Designing a nanobody against ribosome-binding factor A

An arginine stands on a helix of ribosome-binding factor A from Fulvimarina manganoxydans, its long, charged side chain close to a group of hydrophobic residues. This protein is the target, and the binder is a 112-residue nanobody.

Target sequence: MRDDMDRIETLIRSRIEEDFTNVPIVRVDVKPDTDEDGEDILWVRVIFDGQPADLDRRAVLKSIGRLRDVLEDIDVYDFPVISFASLADVHAASSA

Starting nanobody: EVQLVESGGGLVQAGGSLRLSCVASGIKLKRNIIAWYRQPPGNERDWVATIFQALIFYADSVKGRFTVSRDNAKNTLYLQMNSLEPEDTATYYCWDDRSDIWGQGTLVTVSS

Backbone model:
Amino acid sequence: MRDDMDRIETLIRSRIEEDFTNVPIVRVDVKPDTDEDGEDILWVRVIFDGQPADLDRRAVLKSIGRLRDVLEDIDVYDFPVISFASLADVHAASSA
Amino acid sequence: EVQLVESGGGLVQAGGSLRLSCVASGIKLKRNIIAWYRQPPGNERDWVATIFQALIFYADSVKGRFTVSRDNAKNTLYLQMNSLEPEDTATYYCWDDRSDIWGQGTLVTVSS
Repeated sequence: MRDDMDRIETLIRSRIEEDFTNVPIVRVDVKPDTDEDGEDILWVRVIFDGQPADLDRRAVLKSIGRLRDVLEDIDVYDFPVISFASLADVHAASSA
Repeated sequence: EVQLVESGGGLVQAGGSLRLSCVASGIKLKRNIIAWYRQPPGNERDWVATIFQALIFYADSVKGRFTVSRDNAKNTLYLQMNSLEPEDTATYYCWDDRSDIWGQGTLVTVSS
């Protein structure tokens, strides 16, 4: 599972970078978990270098739709739970 | 078997508030991209807001006035509309991205 996670992270980052040409993607963090109903989920945290306003709604939603398809193509059926965080916000949270 | 049913529309004076509901069956709202659209009389459908998990997006024309929320236990999506303007007059629809199913719509009329 952990070796699979590194491969999954690389794949997810690659696909997200294709959709976001106007804002650098710094890192994608992936963590398996279970939700409150006991179903398998995959936490996906996309960290970008820019302002929240730089994230286009259409690009975000397109990436989300593609991500489910990409994961299913490699037999990953964990439900992706996706969030976007700016690099500045991540640094602020770590310093606090 | 996917079904979306909107309710809560009505006549309200400018500056007033309404809360719309969209009850879903055949899907779980927490797992899908779900959106509110509206169609003003004689015009095309306009995007209002989208919710996916914790991500919520609003059209610029409604930011600060409209709030989307979801009750997962009731499988219901809400649109809280405050500070209503006559330009908000429209039939409001919820839409499920994955199934491409629309509800029947609920009419909101904002009088000046």

All structures and binding effects here are inferred by computation, not observed. Each design modifies the best so far, called the incumbent. Residues belong to the binder unless marked as the target's, and numbering is sequential along each chain. CDR1 to CDR3 are the nanobody's binding loops.

1. How does R31->K + I33->T + F52->Y affect recognition of the target? R31 and I33 lie in CDR1 and F52 in CDR2, but the starting nanobody has no reliable pose, so their contacts are unknown. Result: Predicted recognition is essentially the same, and the start remains the incumbent. The variant cannot be placed reliably either.

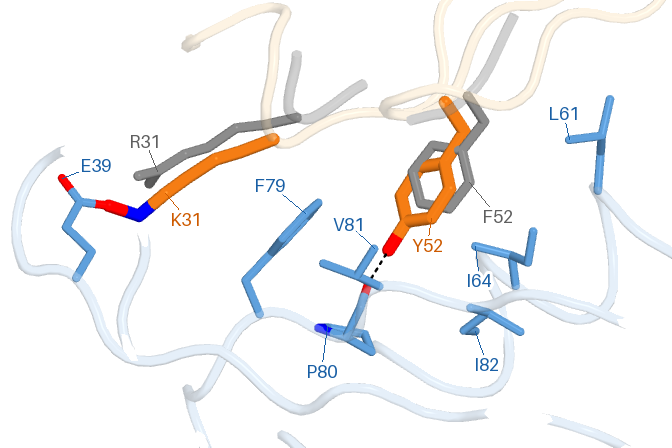
R31->K and F52->Y near target E39, L61, I64 and F79 to I82, with old side chains gray, new ones orange and target residues blue. Each close-up shows one of several predicted models, with close polar atoms joined by dashes; the description keeps to bonds found in a majority of the models.

2. Does F52->L + L55->K + R98->M leave affinity intact? F52 and L55 in CDR2 and R98 in CDR3 have no assignable partners. Result: No, predicted affinity drops, and the incumbent stays. The pose is still uncertain, so contacts cannot explain the loss.

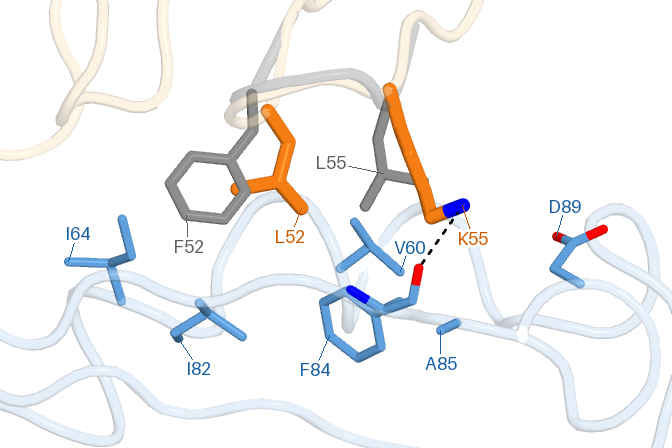
F52->L and L55->K near target V60, I64, I82 and F84, with the old binder laid onto the new pose.

3. True or false: I34->L + T50->Q + A54->Q binds about as well as the incumbent? I34 is in CDR1, T50 and A54 are in CDR2, and none has known contacts. Result: False; the variant is predicted to bind better and becomes the incumbent. A credible pose emerges, with Q50 hydrogen-bonding to target R57 and lying against it. Glutamine's longer reach may be responsible, since L34 and Q54 make no consistent contact, but it is not tested alone.

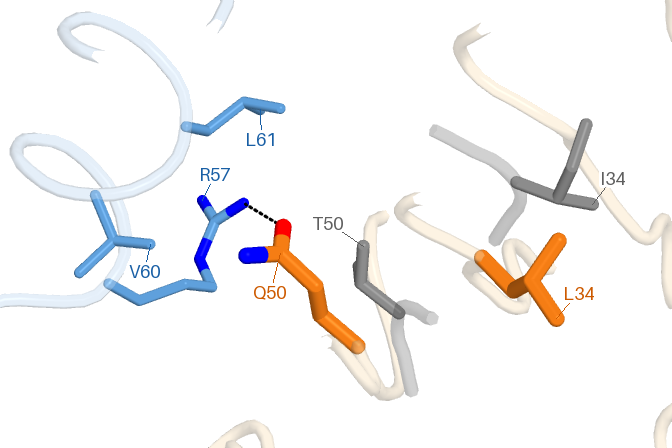
T50->Q and I34->L with target R57, V60 and L61.

4. How does F52->V alter the interaction? This CDR2 ring now rests against target I64 and I82. Result: The modelled interaction is enhanced, and V52 is carried forward. Valine only grazes target V60, L61 and I64, but Q50 now reaches target L61 and Q53 meets target S83, while W95 loses target L61. A compact, branched side chain probably lets the surrounding loop settle more closely.

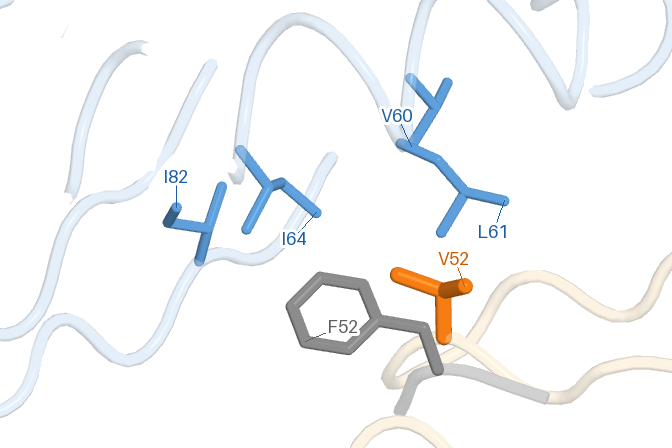
F52->V with target V60, L61, I64 and I82.

5. Does I33->Y + L55->T + D97->F leave binding intact? I33 touches target L61 and I64, binder L55 touches target L55 and F84, and D97 in CDR3 forms a salt bridge with target R68. Result: No, predicted binding is impaired, and the incumbent stays. Y33 meets target I64 and F79 and hydrogen-bonds to the backbone of target P80 and I82, while F97 lies against target L61, I64 and G65. However, T55 hardly reaches its partners and the bridge to target R68 is gone, losses that may outweigh the gains.

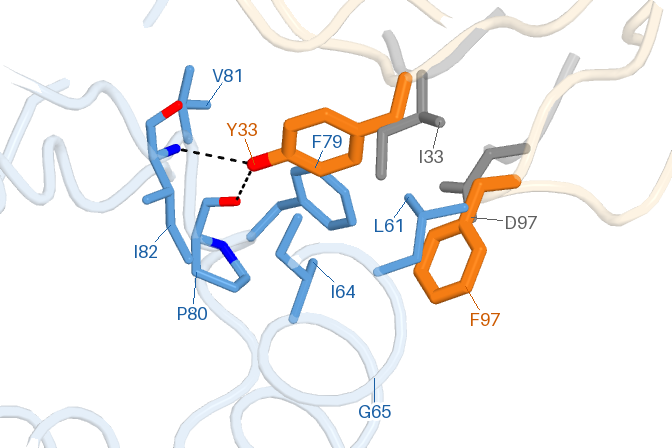
I33->Y and D97->F with target L61, I64, G65 and F79 to I82.

6. Is I33->P + L55->P affinity-enhancing, affinity-reducing or neutral? Both old side chains cover hydrophobic surface, I33 on target L61 and I64, and binder L55 on target L55 and F84. Result: It is strongly enhancing in the prediction, and both prolines join the incumbent. They keep those contacts, and P55 adds target P52. V52 sits more firmly and Q50 bonds to the backbone of target R57, although D97 and R98 lose salt bridges to target R68 and E39, respectively. Proline restricts the backbone, so either or both may hold the loops in a fitting shape.

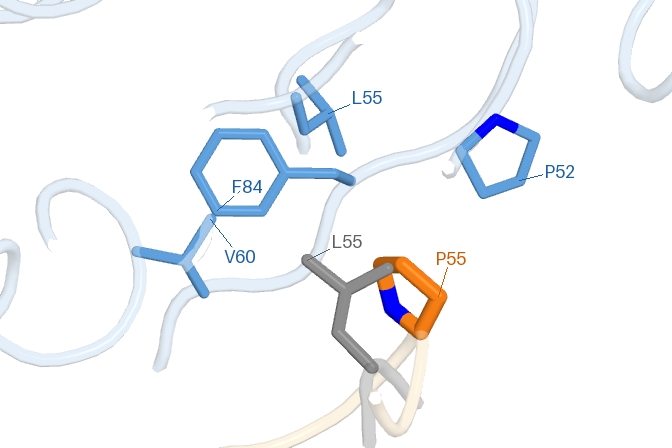
Binder L55->P with target P52, L55, V60 and F84.

7. What does V52->S + F57->L do to recognition? V52 nestles against target V60, L61 and I64, and F57, also in CDR2, covers target L55, R57 and V60. Result: Predicted recognition suffers greatly, and the incumbent stays. S52 only brushes target I82, L57 misses target L55, and Q50 loses a hydrogen bond to target R57. The smaller side chains probably leave the hydrophobic patch poorly covered.

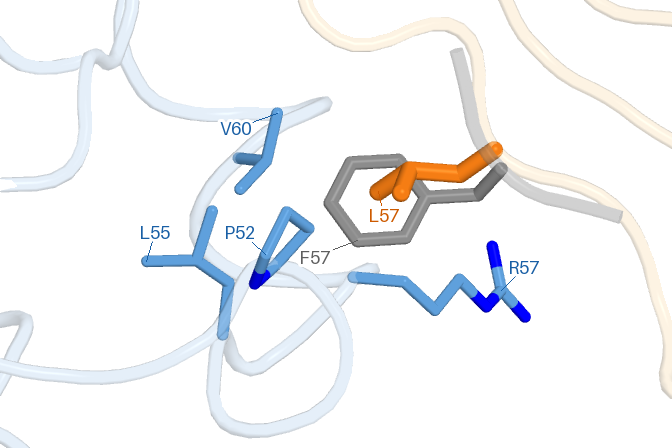
F57->L with target P52, L55, R57 and V60.

8. Is affinity unchanged by N32->H + S99->N? Neither N32 in CDR1 nor S99 in CDR3 touches the target consistently. Result: No, predicted affinity actually increases, and this design becomes the incumbent. The new residues make no lasting contact either, but K28 gains a salt bridge to target E39, and D97 settles against target L61 and K62. Direct contacts do not explain the gain; an adjustment of the loops might.

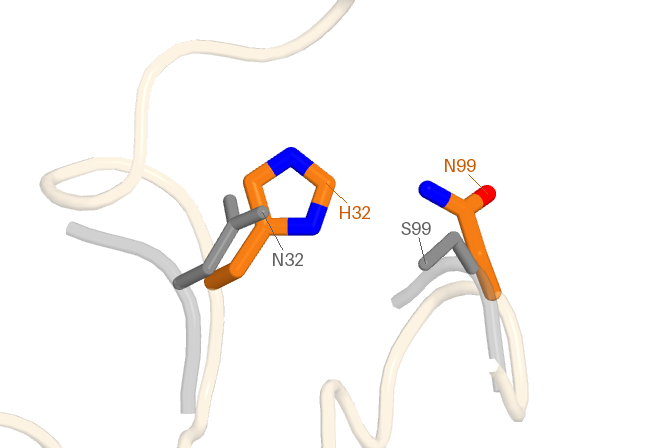
N32->H and S99->N, with no target residue near enough to draw.

9. True or false: P33->F + Q53->E + F57->D and the incumbent bind about equally? P33 touches target L61 and I64, Q53 in CDR2 lies along target strand residues V81 to S83, and F57 covers target L55, R57 and V60. Result: False; the variant is predicted to bind far worse and is dropped. No dependable pose remains. Burying acidic groups against largely hydrophobic surface could be costly, as could the added bulk at position 33.

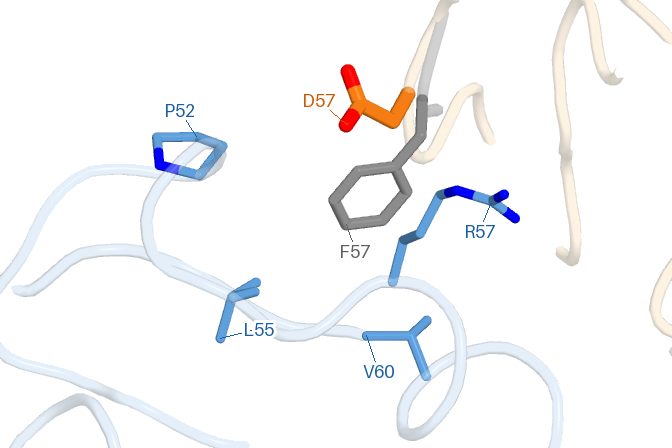
F57->D with target P52, L55, R57 and V60, the variant laid onto the earlier design's pose.

10. How does Q50->T + D97->G change the interaction? Q50 hydrogen-bonds to the side chain and backbone of target R57, D97 pairs with target K62, and both touch target L61. Result: The computed interaction is greatly diminished, and the incumbent stays. The variant cannot be placed with confidence. Threonine is probably too short to replace glutamine's bonds, and glycine has no side chain for a salt bridge.

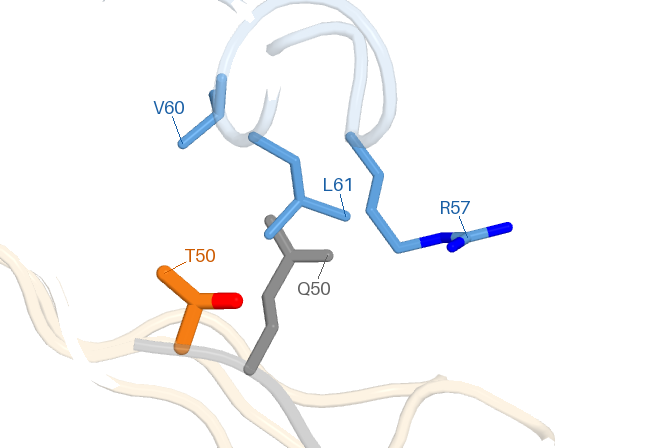
Q50->T with target R57, V60 and L61.

11. Is binding preserved with K28->L + Q53->G? K28 in CDR1 forms salt bridges with target D37 and E39, and Q53 rests on target V81, I82 and S83. Result: No, predicted binding is severely impaired, and neither substitution is kept. L28 merely skims target D37, G53 scarcely meets target I82, and P55 loses target L55. Both the missing charge and the reduced strand packing may contribute.

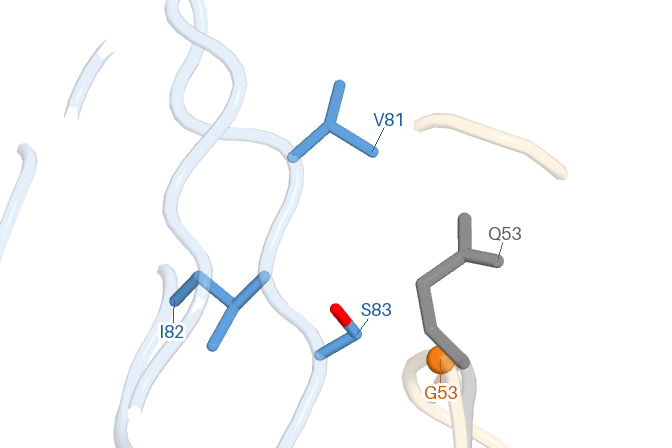
Q53->G with target V81, I82 and S83.

12. Does L34->I + P55->N + R98->K count as enhancing, reducing or neutral for affinity? L34 grazes target L61, P55 fits against target P52, L55 and F84, and R98 sits near the like charge of target R68. Result: It is strongly reducing in the model, and the incumbent stays. N55 bonds to the backbone of target I82 but retains only target F84 of proline's partners. I34 makes no stable contact, K98 still faces target R68, and Q53 trades strand packing for backbone hydrogen bonds. The new bonds apparently cannot replace the earlier fit.

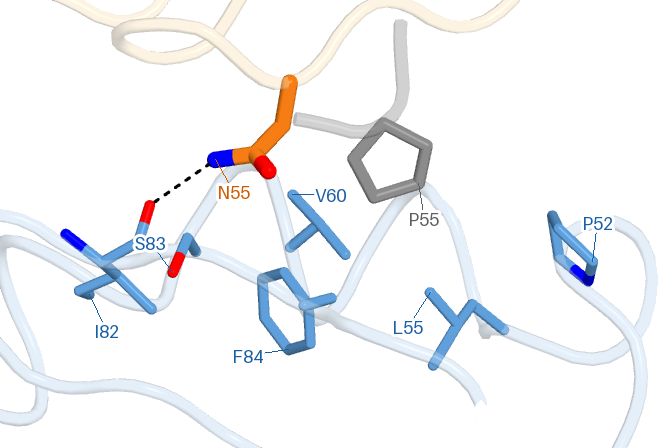
P55->N with target P52, L55, V60 and I82 to F84.

13. What effect does V52->T + Q53->L have on recognition? V52 contacts target V60, L61 and I64 on the helix, and Q53 contacts target V81 to S83 on the strand. Result: Recognition is predicted to suffer greatly, and the design is set aside. T52 touches target V60 and L61 only lightly, L53 keeps just target S83, and K28 loses target E39. Threonine resembles valine in shape, so its polarity may be the trouble, though L53 could equally be responsible.

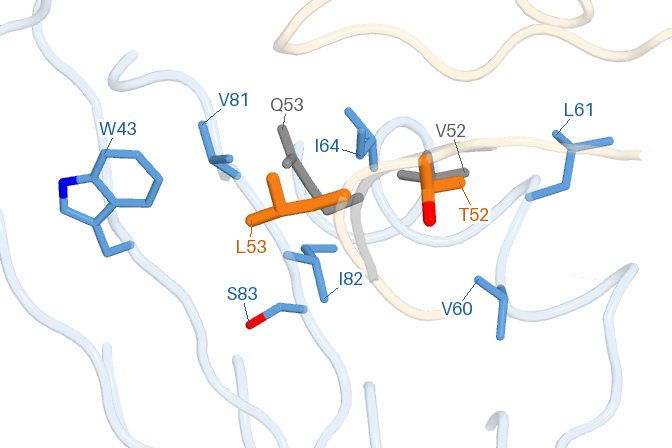
Q53->L and V52->T with target V60, L61, I64 and V81 to S83.

14. Does affinity hold with Q50->D + Q54->L + R98->H? Q50 hydrogen-bonds to target R57, Q54 pairs backbone to backbone with target F84, and R98 lies near target R68. Result: No, predicted affinity drops sharply, and the incumbent stays. D50 forms a salt bridge with target R57, L54 keeps the backbone bond, and H98 makes no regular contact. The bridge may be a poor exchange for glutamine's backbone bond and packing, but the contacts do not single out a cause.

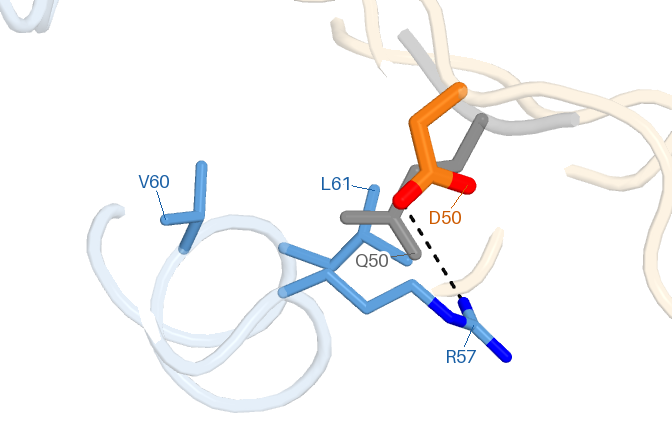
Q50->D with target R57, V60 and L61.

15. True or false: R31->H + W95->I matches the incumbent in binding? R31 forms salt bridges with target D35 and E39 and leans on target F79, while W95 in CDR3 touches target L61. Result: False; predicted binding is far worse, and the variant is discarded. Its pose is uncertain. Histidine, shorter and mostly neutral, probably serves the acidic patch poorly, and isoleucine lacks tryptophan's broad surface.

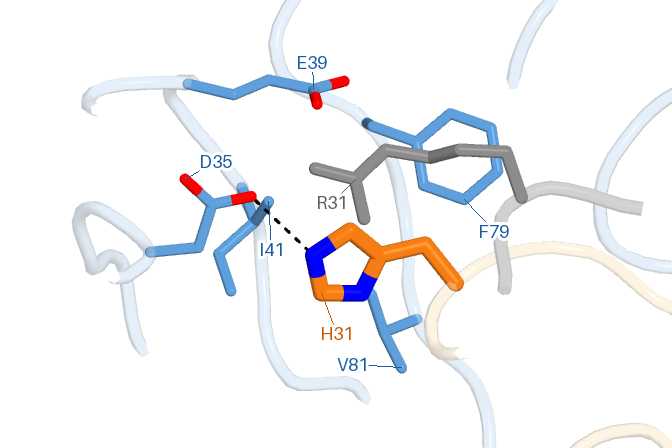
R31->H with target D35, E39, I41, F79 and V81.

16. What happens to the interaction with P33->I + V52->F + F57->L? P33 and V52 share target L61 and I64, V52 also touches target V60, and F57 covers target L55, R57 and V60. Result: The modelled interaction is much diminished, and the incumbent stays. I33 keeps proline's partners, but F52 leaves target V60 and L61 for target F79, V81 and I82. L57 misses target L55, and Q50 loses a hydrogen bond to target R57. As design 4 suggests, bulk at position 52 may unsettle its neighbours.

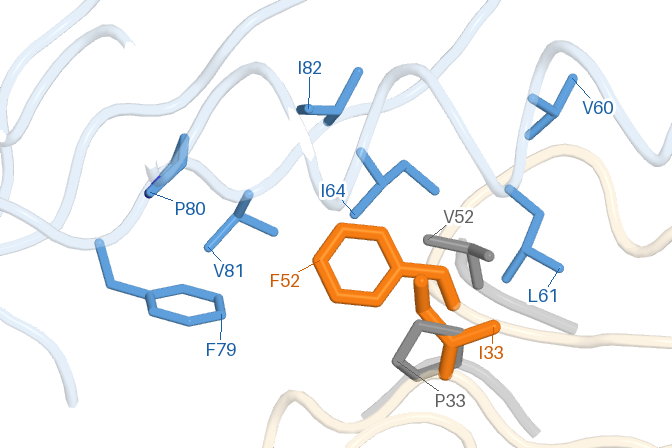
V52->F and P33->I with target V60, L61, I64 and F79 to I82.

17. Is R31->Y + P55->F enhancing, reducing or neutral for affinity? R31 pairs with target D35 and E39 and touches target F79, while P55 meets target P52, L55 and F84. Result: It is predicted to be strongly reducing and is not kept. Y31 hydrogen-bonds to target D35 and lies on target I41, F79 and V81, while F55 contacts target V60 and F84. The pose shifts, and Q50 loses its packing and backbone bond with target R57. The rings seem to gain contacts at the expense of the overall fit.

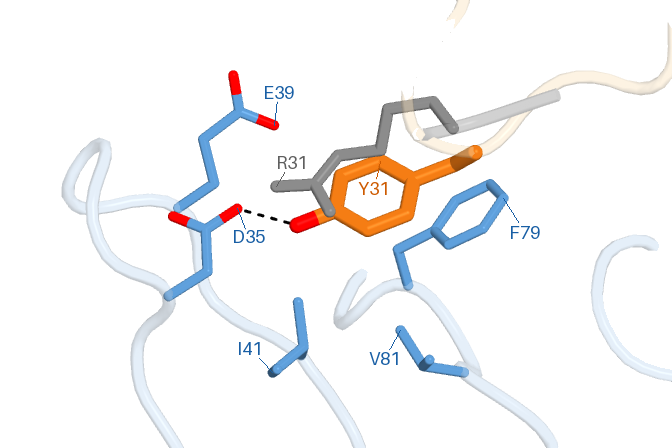
R31->Y with target D35, E39, I41, F79 and V81.

The best overall is design 8, which carries N32->H + I33->P + I34->L + T50->Q + F52->V + A54->Q + L55->P + S99->N. It has a confidently modelled interface and is predicted to bind far better than the start.

Final nanobody: EVQLVESGGGLVQAGGSLRLSCVASGIKLKRHPLAWYRQPPGNERDWVAQIVQQPIFYADSVKGRFTVSRDNAKNTLYLQMNSLEPEDTATYYCWDDRNDIWGQGTLVTVSS

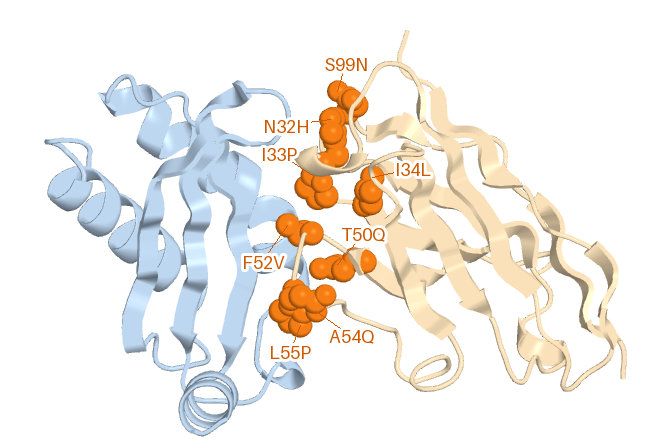
The final complex, with the target pale blue, the binder pale orange and side chains that differ from the start as orange spheres.

What does this target want from a binder? The predictions favor compact nonpolar residues, P33 and V52, against target L61 and I64, with P55 and aromatic F57 covering the surface around target L55. They favor a long, neutral hydrogen-bonding side chain, Q50, at target R57, which framework W47 also touches. Q53 and the backbone of Q54 follow the target strand from V81 to F84.

Around this core, the models favor positive K28, K30 and R31 facing target D35, E36, D37 and E39, with W95 on target L61 and acidic D97 beside target K62. They disfavor bulk or polarity at binder positions 52 and 55, shorter side chains at 50 and 57, and loss of positive charge in CDR1, even when new contacts appear. Only F52->V is tested alone, so the other preferences are inferred from contacts and from substitutions made together.